# Reading a nanobody's interface with an ACB domain

The target, an ACB domain-containing protein from Chromadorea: MDFGEAAAKVKQLKKRPTDDELLELYGLYKQATMGDNTASKPWIDFKGRAKWEAWQKRKGMSSEDAKEQYIKLVQKLVEKYGV

The starting binder, a 126-residue nanobody: DVQLVESGGGLVQAGGSLRLSCAASGFTFSDYLMYWGRQAPGKGREWVSGIGSQSGGTAYASSVKGRFTISRDNAKNTLYLQMNNLKPEDTALYYCVKPELSLDQDDDDDDGKEYWGQGTQVTVSS

Predicted structure:
């Protein structure tokens, strides 16, 4: 499974992942595709703040490492929730 | 239906403490991240503290960090805010908030939708 296939497979899960799992997927996806977080920290938007922090946690991780960890997480979620 | 019922507010002197509770129902509480927000008279809403769904991290606004502690009890479907060393500027209506995260991982999905409780009043006198 490559990174693109993993991203598509998330949308096919039979159950909605927890918010912690969704934020992990988001942070790894952003680090893999956009690199280190350079966005300003949101002050008012609770959801935007959580997403910003999930991305920030991965600062310094290479795109290649972020893709690998994203794929591993998706594989784990496929086993947990089914497709 | 999503229901969020805050309690534990009241009148307290500066330097005092209060513990807020939020009873949640109508959704699988343990699957969702949660926030406390507040609104002071004549001011806009601001977020105060958030917590991840299972054992995820916590976050605090700079104005309350070191004084407030967010926690949750997933077995009781309850969110808590321990407020210590209260100041008059903490006077506000405090809300329990359930945000709605999207499965879409693109940056374009910010719709701002979320569920707010009725609020519990905290008044800190000097």

The site spanned the target's helical face around Asp19, Asp20, Leu22 and Leu23, and the stretch from Trp43 to Glu53. The nanobody met it with its three variable loops, CDR1 to CDR3, and framework Trp47. Numbering is sequential along each chain, not an antibody scheme.

All structures and binding outcomes here were predicted by computer, and none was measured. Each trial edited the parent sequence, meaning the best binder so far, and was compared with it.

## The Asp20 and Leu22 face

Trial 1, Ser53→Tyr + Asp111→Tyr, ranked far lower. In CDR2, Ser53 had made three hydrogen bonds with target Asp20, while Asp111 in CDR3 only grazed target Lys47. No reliable pose emerged, so crowding at Asp20 remained a guess.

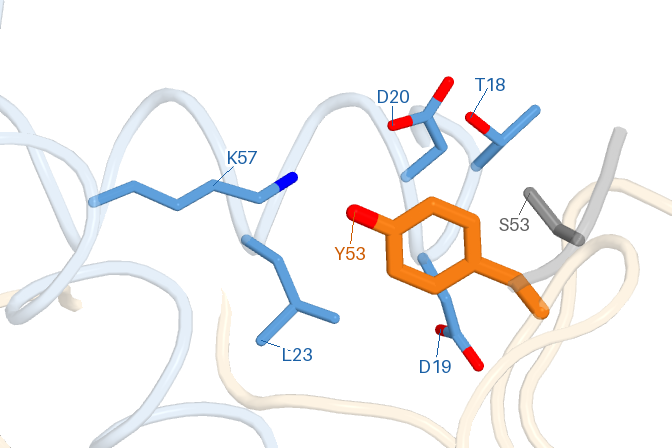
Ser53→Tyr near target Asp19, Asp20 and Leu23, with the old side chain gray, the new one orange and target residues blue. In every panel, a dashed line is a polar contact in that particular model; a bond that most other predictions lack is treated as absent in the text.

Trial 2, Leu103→Ile + Asp109→Glu, scored above the parent sequence and replaced it. In CDR3, Ile103 kept leucine's contact with target Leu22 and also reached Val10, whereas neither acid at 109 held a steady contact. Broader hydrophobic packing was a plausible cause, though the edits were not separated.

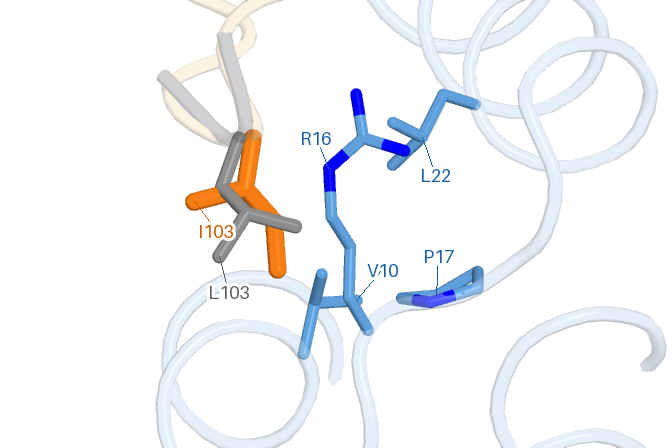
Leu103→Ile beside target Val10 and Leu22.

Trial 3, Gly52→Tyr + Asp107→Glu, was superior by the score and was carried forward. Gly52 had hardly met target Asp20, but the tyrosine ring lay against the target's nonpolar Leu23, Phe46 and Ala50. Glu107 only brushed target Tyr26. The added packing may have outweighed binder Asp108 losing its bonds to target Tyr26 and Lys30.

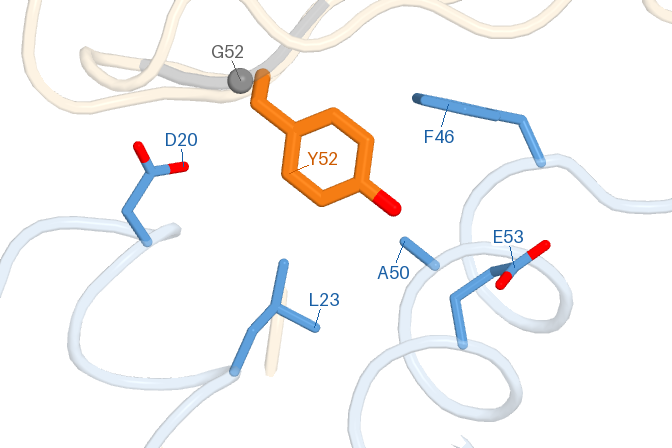
Gly52→Tyr among target Leu23, Phe46 and Ala50.

## CDR1 and the surface around Phe46

Trial 4, Asp31→Glu + Glu107→Phe, ranked about level, so the parent sequence stayed. Glu31 kept its predecessor's contacts and added a salt bridge to target Lys15. Phe107 settled against target Tyr26 and Lys51. Binder Asp110, however, approached the like-charged target Asp45, possibly offsetting these gains.

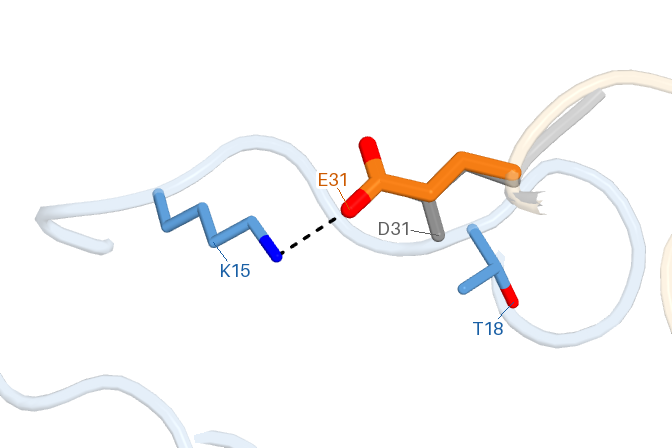
Asp31→Glu near target Lys15 and Thr18.

Trial 5, Gly50→Ser + Pro99→Ile, underperformed badly in silico. Ile99 added target Phe46 to proline's contact with Lys47, but Ser50 lost glycine's light touch on Phe46. Binder Trp47 also lost its hydrogen bond to the target's Trp43 backbone and its packing on Ile44, suggesting a disturbed framework contact.

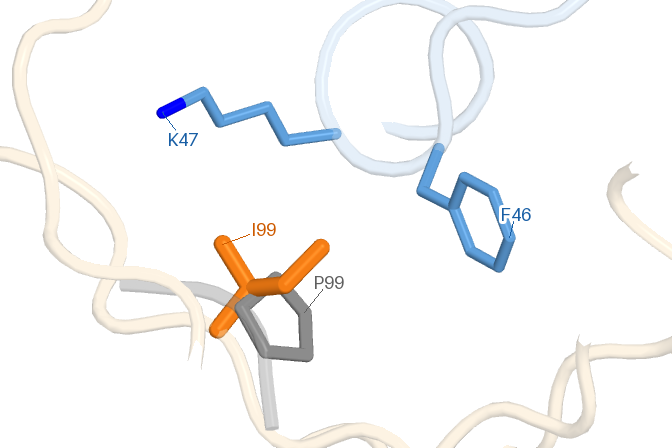
Pro99→Ile beside target Phe46 and Lys47.

Trial 6, Gln54→Asn, left the ranking essentially unchanged and was not kept. Both residues bonded to target Asp20 through their backbone, which probably explains why shortening the side chain mattered little.

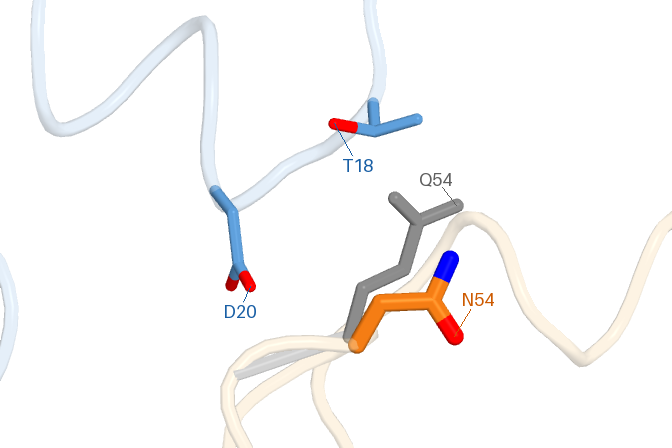
Gln54→Asn near target Thr18 and Asp20.

Trial 7, Tyr32→Trp + Asp110→Trp, was inferior by the score. Tyr32 had rested on target Arg16 and Asp19, but the larger ring kept only Arg16. Trp110 leaned on target Lys47 more than aspartate had, while removing a negative charge near that lysine. Either change could have been costly.

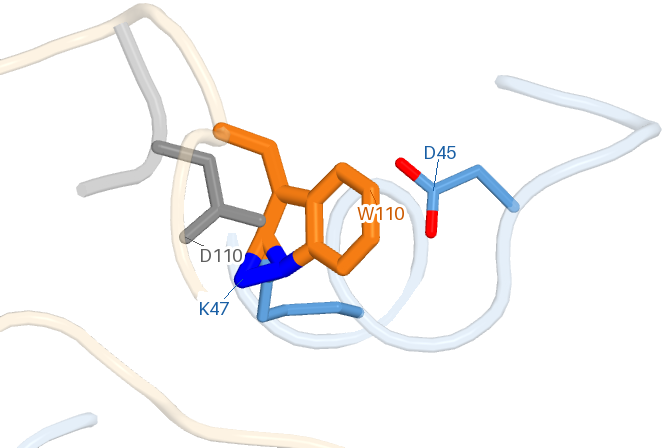
Asp110→Trp near target Asp45 and Lys47.

## CDR3 and the target's basic residues

Trial 8, Ser53→Arg + Leu101→Asp + Ile103→Leu + Glu114→Gln, scored far below the parent sequence. The pose shifted. Arg53 abandoned target Asp20 for a salt bridge with Asp19, close to the like-charged Arg16. Asp101 lost leucine's packing on target Asp19, Leu22, Leu23, Lys47 and Lys51, and Leu103 took over that spot, suggesting that it favored a hydrophobic occupant. Gln114 removed a like-charge pairing with target Asp45, without rescuing the design.

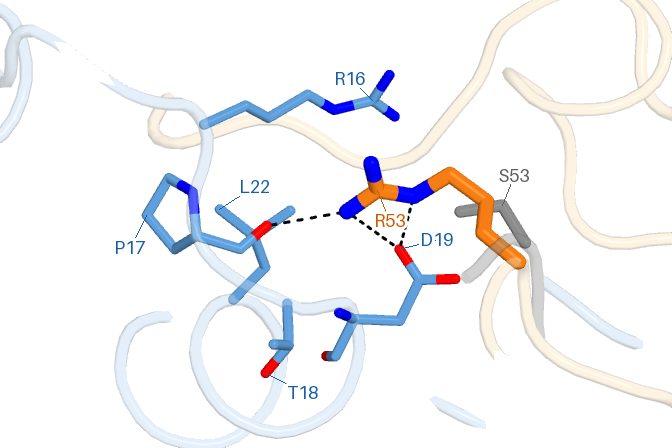
Ser53→Arg near target Arg16 and Asp19, with the old binder laid onto the new pose.

Trial 9, Asp104→Ser, outperformed the parent sequence in silico and succeeded it. Serine gave up aspartate's salt bridge to target Lys11, but binder Glu109 formed one instead. Binder Ile103 gained packing on target Pro17, and Glu107 on target Tyr26. Removing one charge from this very acidic loop may have let it settle better.

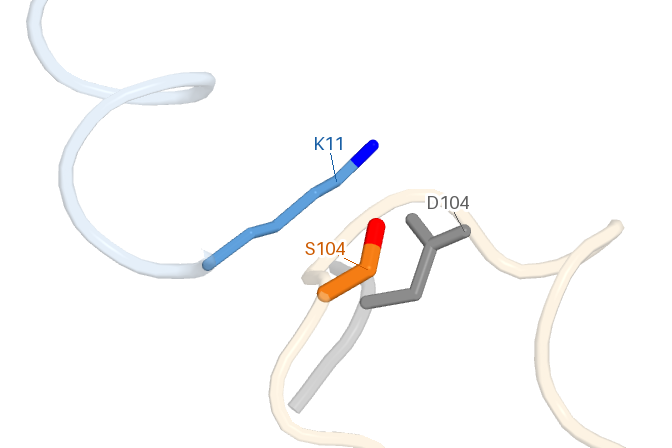
Asp104→Ser beside target Lys11.

## CDR2 between Asp20 and Phe46

Trial 10, Tyr52→Asn + Gly57→Arg + Ala59→Met + Pro99→Val, ranked higher and became the parent sequence. Asn52 traded the ring's packing for a hydrogen bond to target Asp20. Met59 extended alanine's contact with target Phe46 to Ala50 and Glu53, and Val99 touched both Phe46 and Lys47. Position 57 still had no steady contact. Methionine and valine perhaps covered surface that tyrosine had vacated, but no single edit could be credited.

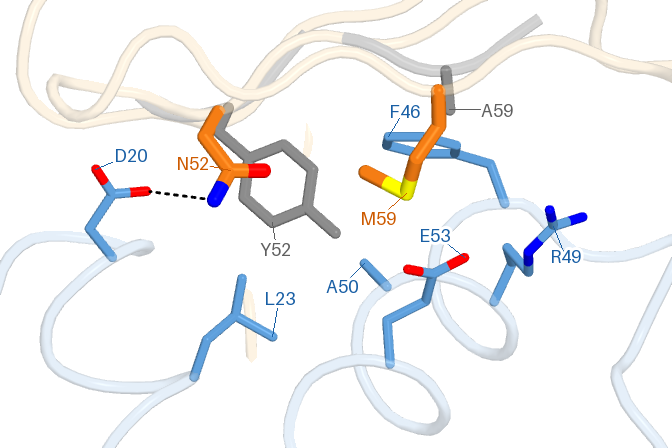
Tyr52→Asn and Ala59→Met near target Asp20, Phe46, Ala50 and Glu53.

Trial 11, Asp31→Gly + Tyr35→Arg + Gly50→Val + Asn52→Glu, was far inferior by the score. Gly31 kept its backbone bond to target Asp19 but lost the packing on Thr18. Arg35, like the tyrosine before it, met target Phe46, as did Val50. Glu52 replaced a hydrogen bond with a negative charge beside target Asp20, a likely source of repulsion.

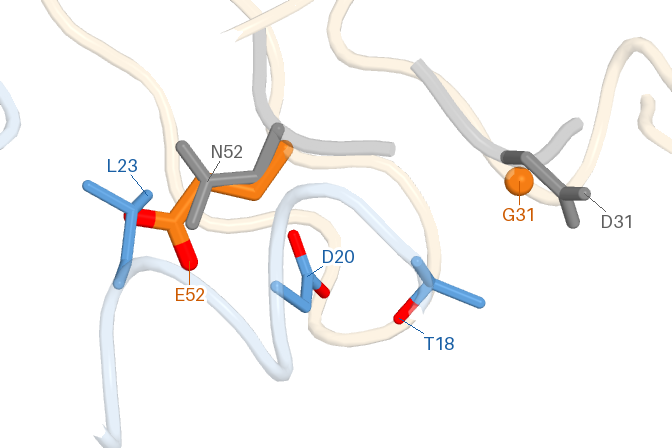
Asp31→Gly and Asn52→Glu near target Thr18 and Asp20.

Trial 12, Asn52→Ile alone, ranked much lower. Isoleucine could not hydrogen-bond through its side chain and only skimmed target Asp20, while binder Ser53 lost its bond to that residue's backbone. Isoleucine apparently supplied neither asparagine's polar contact nor tyrosine's reach across the nonpolar patch.

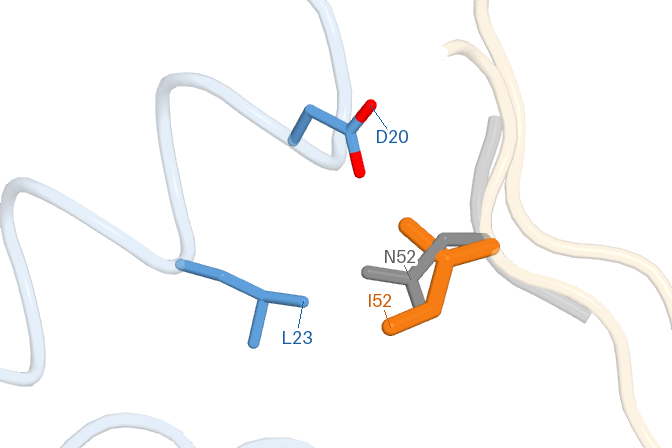
Asn52→Ile near target Asp20 and Leu23.

## The loops flanking Leu23 and Phe46

Trial 13, Leu33→Phe + Glu109→Tyr, scored well below the parent sequence. Phe33 kept leucine's contacts and added target Asp20 and Ala50, but binder Tyr32 lost target Arg16 and Leu101 lost target Leu22. Tyr109 forfeited the salt bridge to target Lys11. The ring at 33 may have displaced its neighbors, although the lost charge pair could also have been responsible.

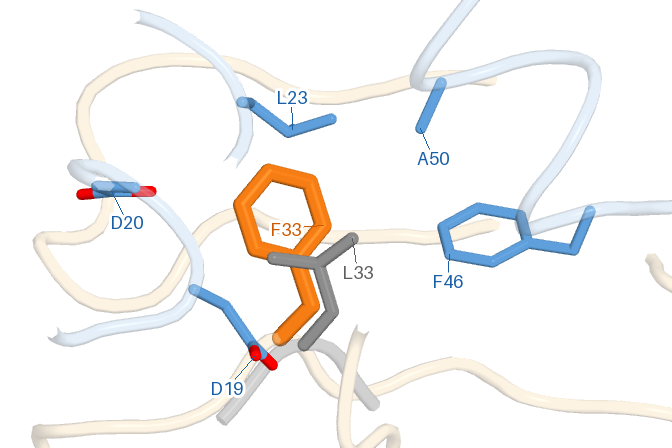
Leu33→Phe among target Asp19, Asp20, Leu23, Phe46 and Ala50.

Trial 14, Tyr32→Glu + Met59→Leu + Val99→His + Glu107→Gln, underperformed by a wide margin in silico. Glu32 paired with target Arg16 but sat near the acidic Asp19. Leu59 touched only target Arg49, and His99 only Lys47, so both let go of Phe46. Gln107 lost the hydrogen bond to target Tyr26 and the salt bridge to Lys51. These losses probably added up.

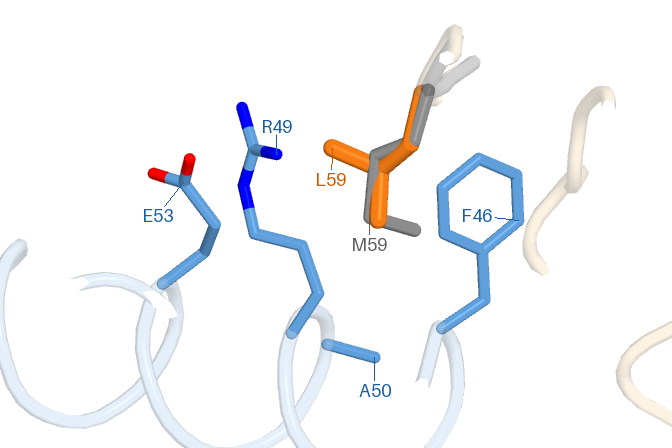
Met59→Leu near target Phe46, Arg49, Ala50 and Glu53.

Trial 15, Gly50→Met + Lys113→Arg, ranked far lower. The old residues had lightly touched target Phe46 and Lys47, respectively, and neither replacement made a steady contact. Binder Val99 came away from Phe46, and Leu101 lost its backbone bond to target Asp19, hinting that methionine's bulk was poorly accommodated.

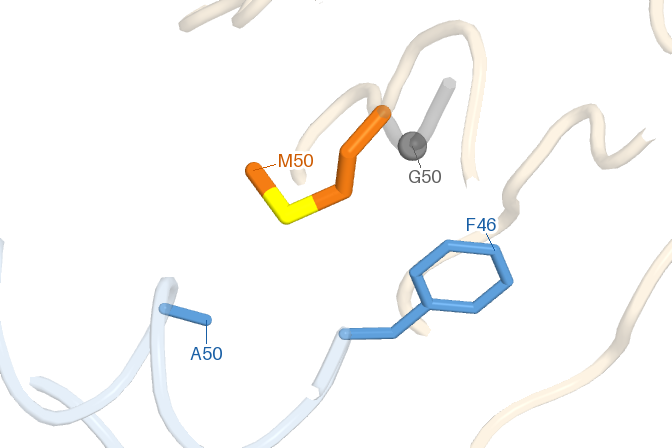
Gly50→Met near target Phe46 and Ala50.

Trial 16, Gly50→Ser alone, scored below the parent sequence. Serine held no steady contact, and as in trial 5, binder Trp47 released target Trp43 and Ile44. Binder Met59 also lost target Ala50. Even a small side chain here seemed to disturb the surrounding fit.

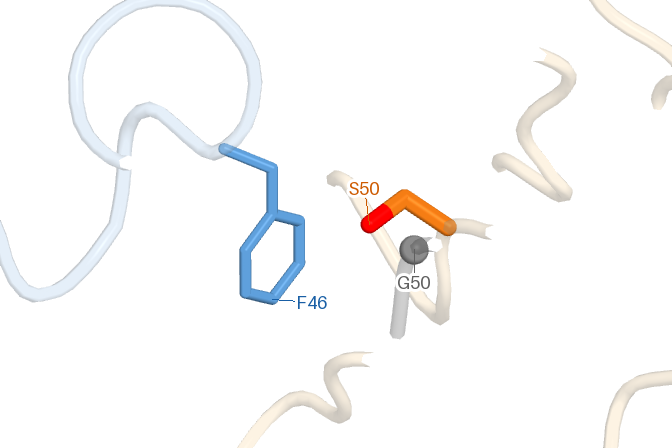
Gly50→Ser beside target Phe46.

Trial 17, Leu33→Tyr + Ser53→Tyr, was markedly inferior by the score. Tyr33 gained a hydrogen bond to target Asp20 but lost Phe46, and Tyr53 kept only one of serine's three bonds to Asp20. Binder Trp47 again lost target Trp43 and Ile44. Two large rings probably crowded this corner.

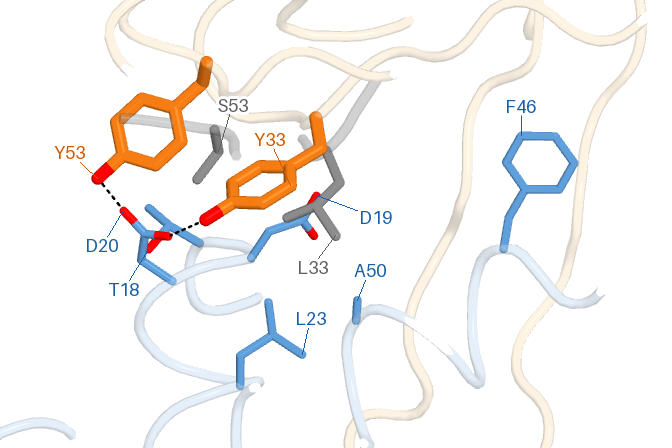
Leu33→Tyr and Ser53→Tyr near target Asp19, Asp20, Leu23 and Phe46.

## The whole interface

The best design came from trial 10. It ranked far above the start, with a confidently predicted interface, and carried Gly52→Asn + Gly57→Arg + Ala59→Met + Pro99→Val + Leu103→Ile + Asp104→Ser + Asp107→Glu + Asp109→Glu.

Its sequence: DVQLVESGGGLVQAGGSLRLSCAASGFTFSDYLMYWGRQAPGKGREWVSGINSQSGRTMYASSVKGRFTISRDNAKNTLYLQMNNLKPEDTALYYCVKVELSISQDEDEDDGKEYWGQGTQVTVSS

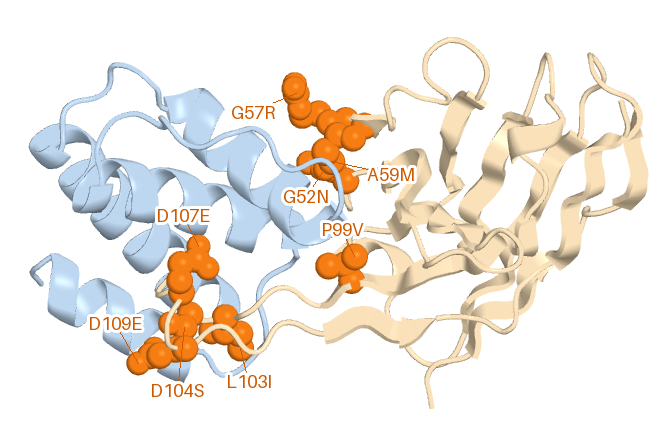
The final complex, with the target pale blue, the binder pale orange and side chains differing from the start as orange spheres.

The predictions favored small polar residues facing target Asp20, namely binder Asn52 and Ser53, supported by the backbone at 54 and 55. They favored nonpolar cover for target Leu22, Leu23 and Phe46, shared among binder Leu33, Tyr35, Trp47, Met59, Val99 and Leu101, with Ile103 reaching target Val10. At the rim, binder Gln105 bonded to target Tyr70, and the acids Glu107, Asp110 and Glu109 paired with target Lys51 or Lys11, while serine outranked aspartate at 104.

The clearest things to avoid, each tested alone, were isoleucine at binder position 52 and serine in place of Gly50. Combined edits also argued, less firmly, against larger residues at 50, rings at 33, bulk at 53 and acids at 52 or 101. Extra contacts were not enough: the predictions generally favored those that left the Asp20 hydrogen bonds and the packing around Phe46 intact.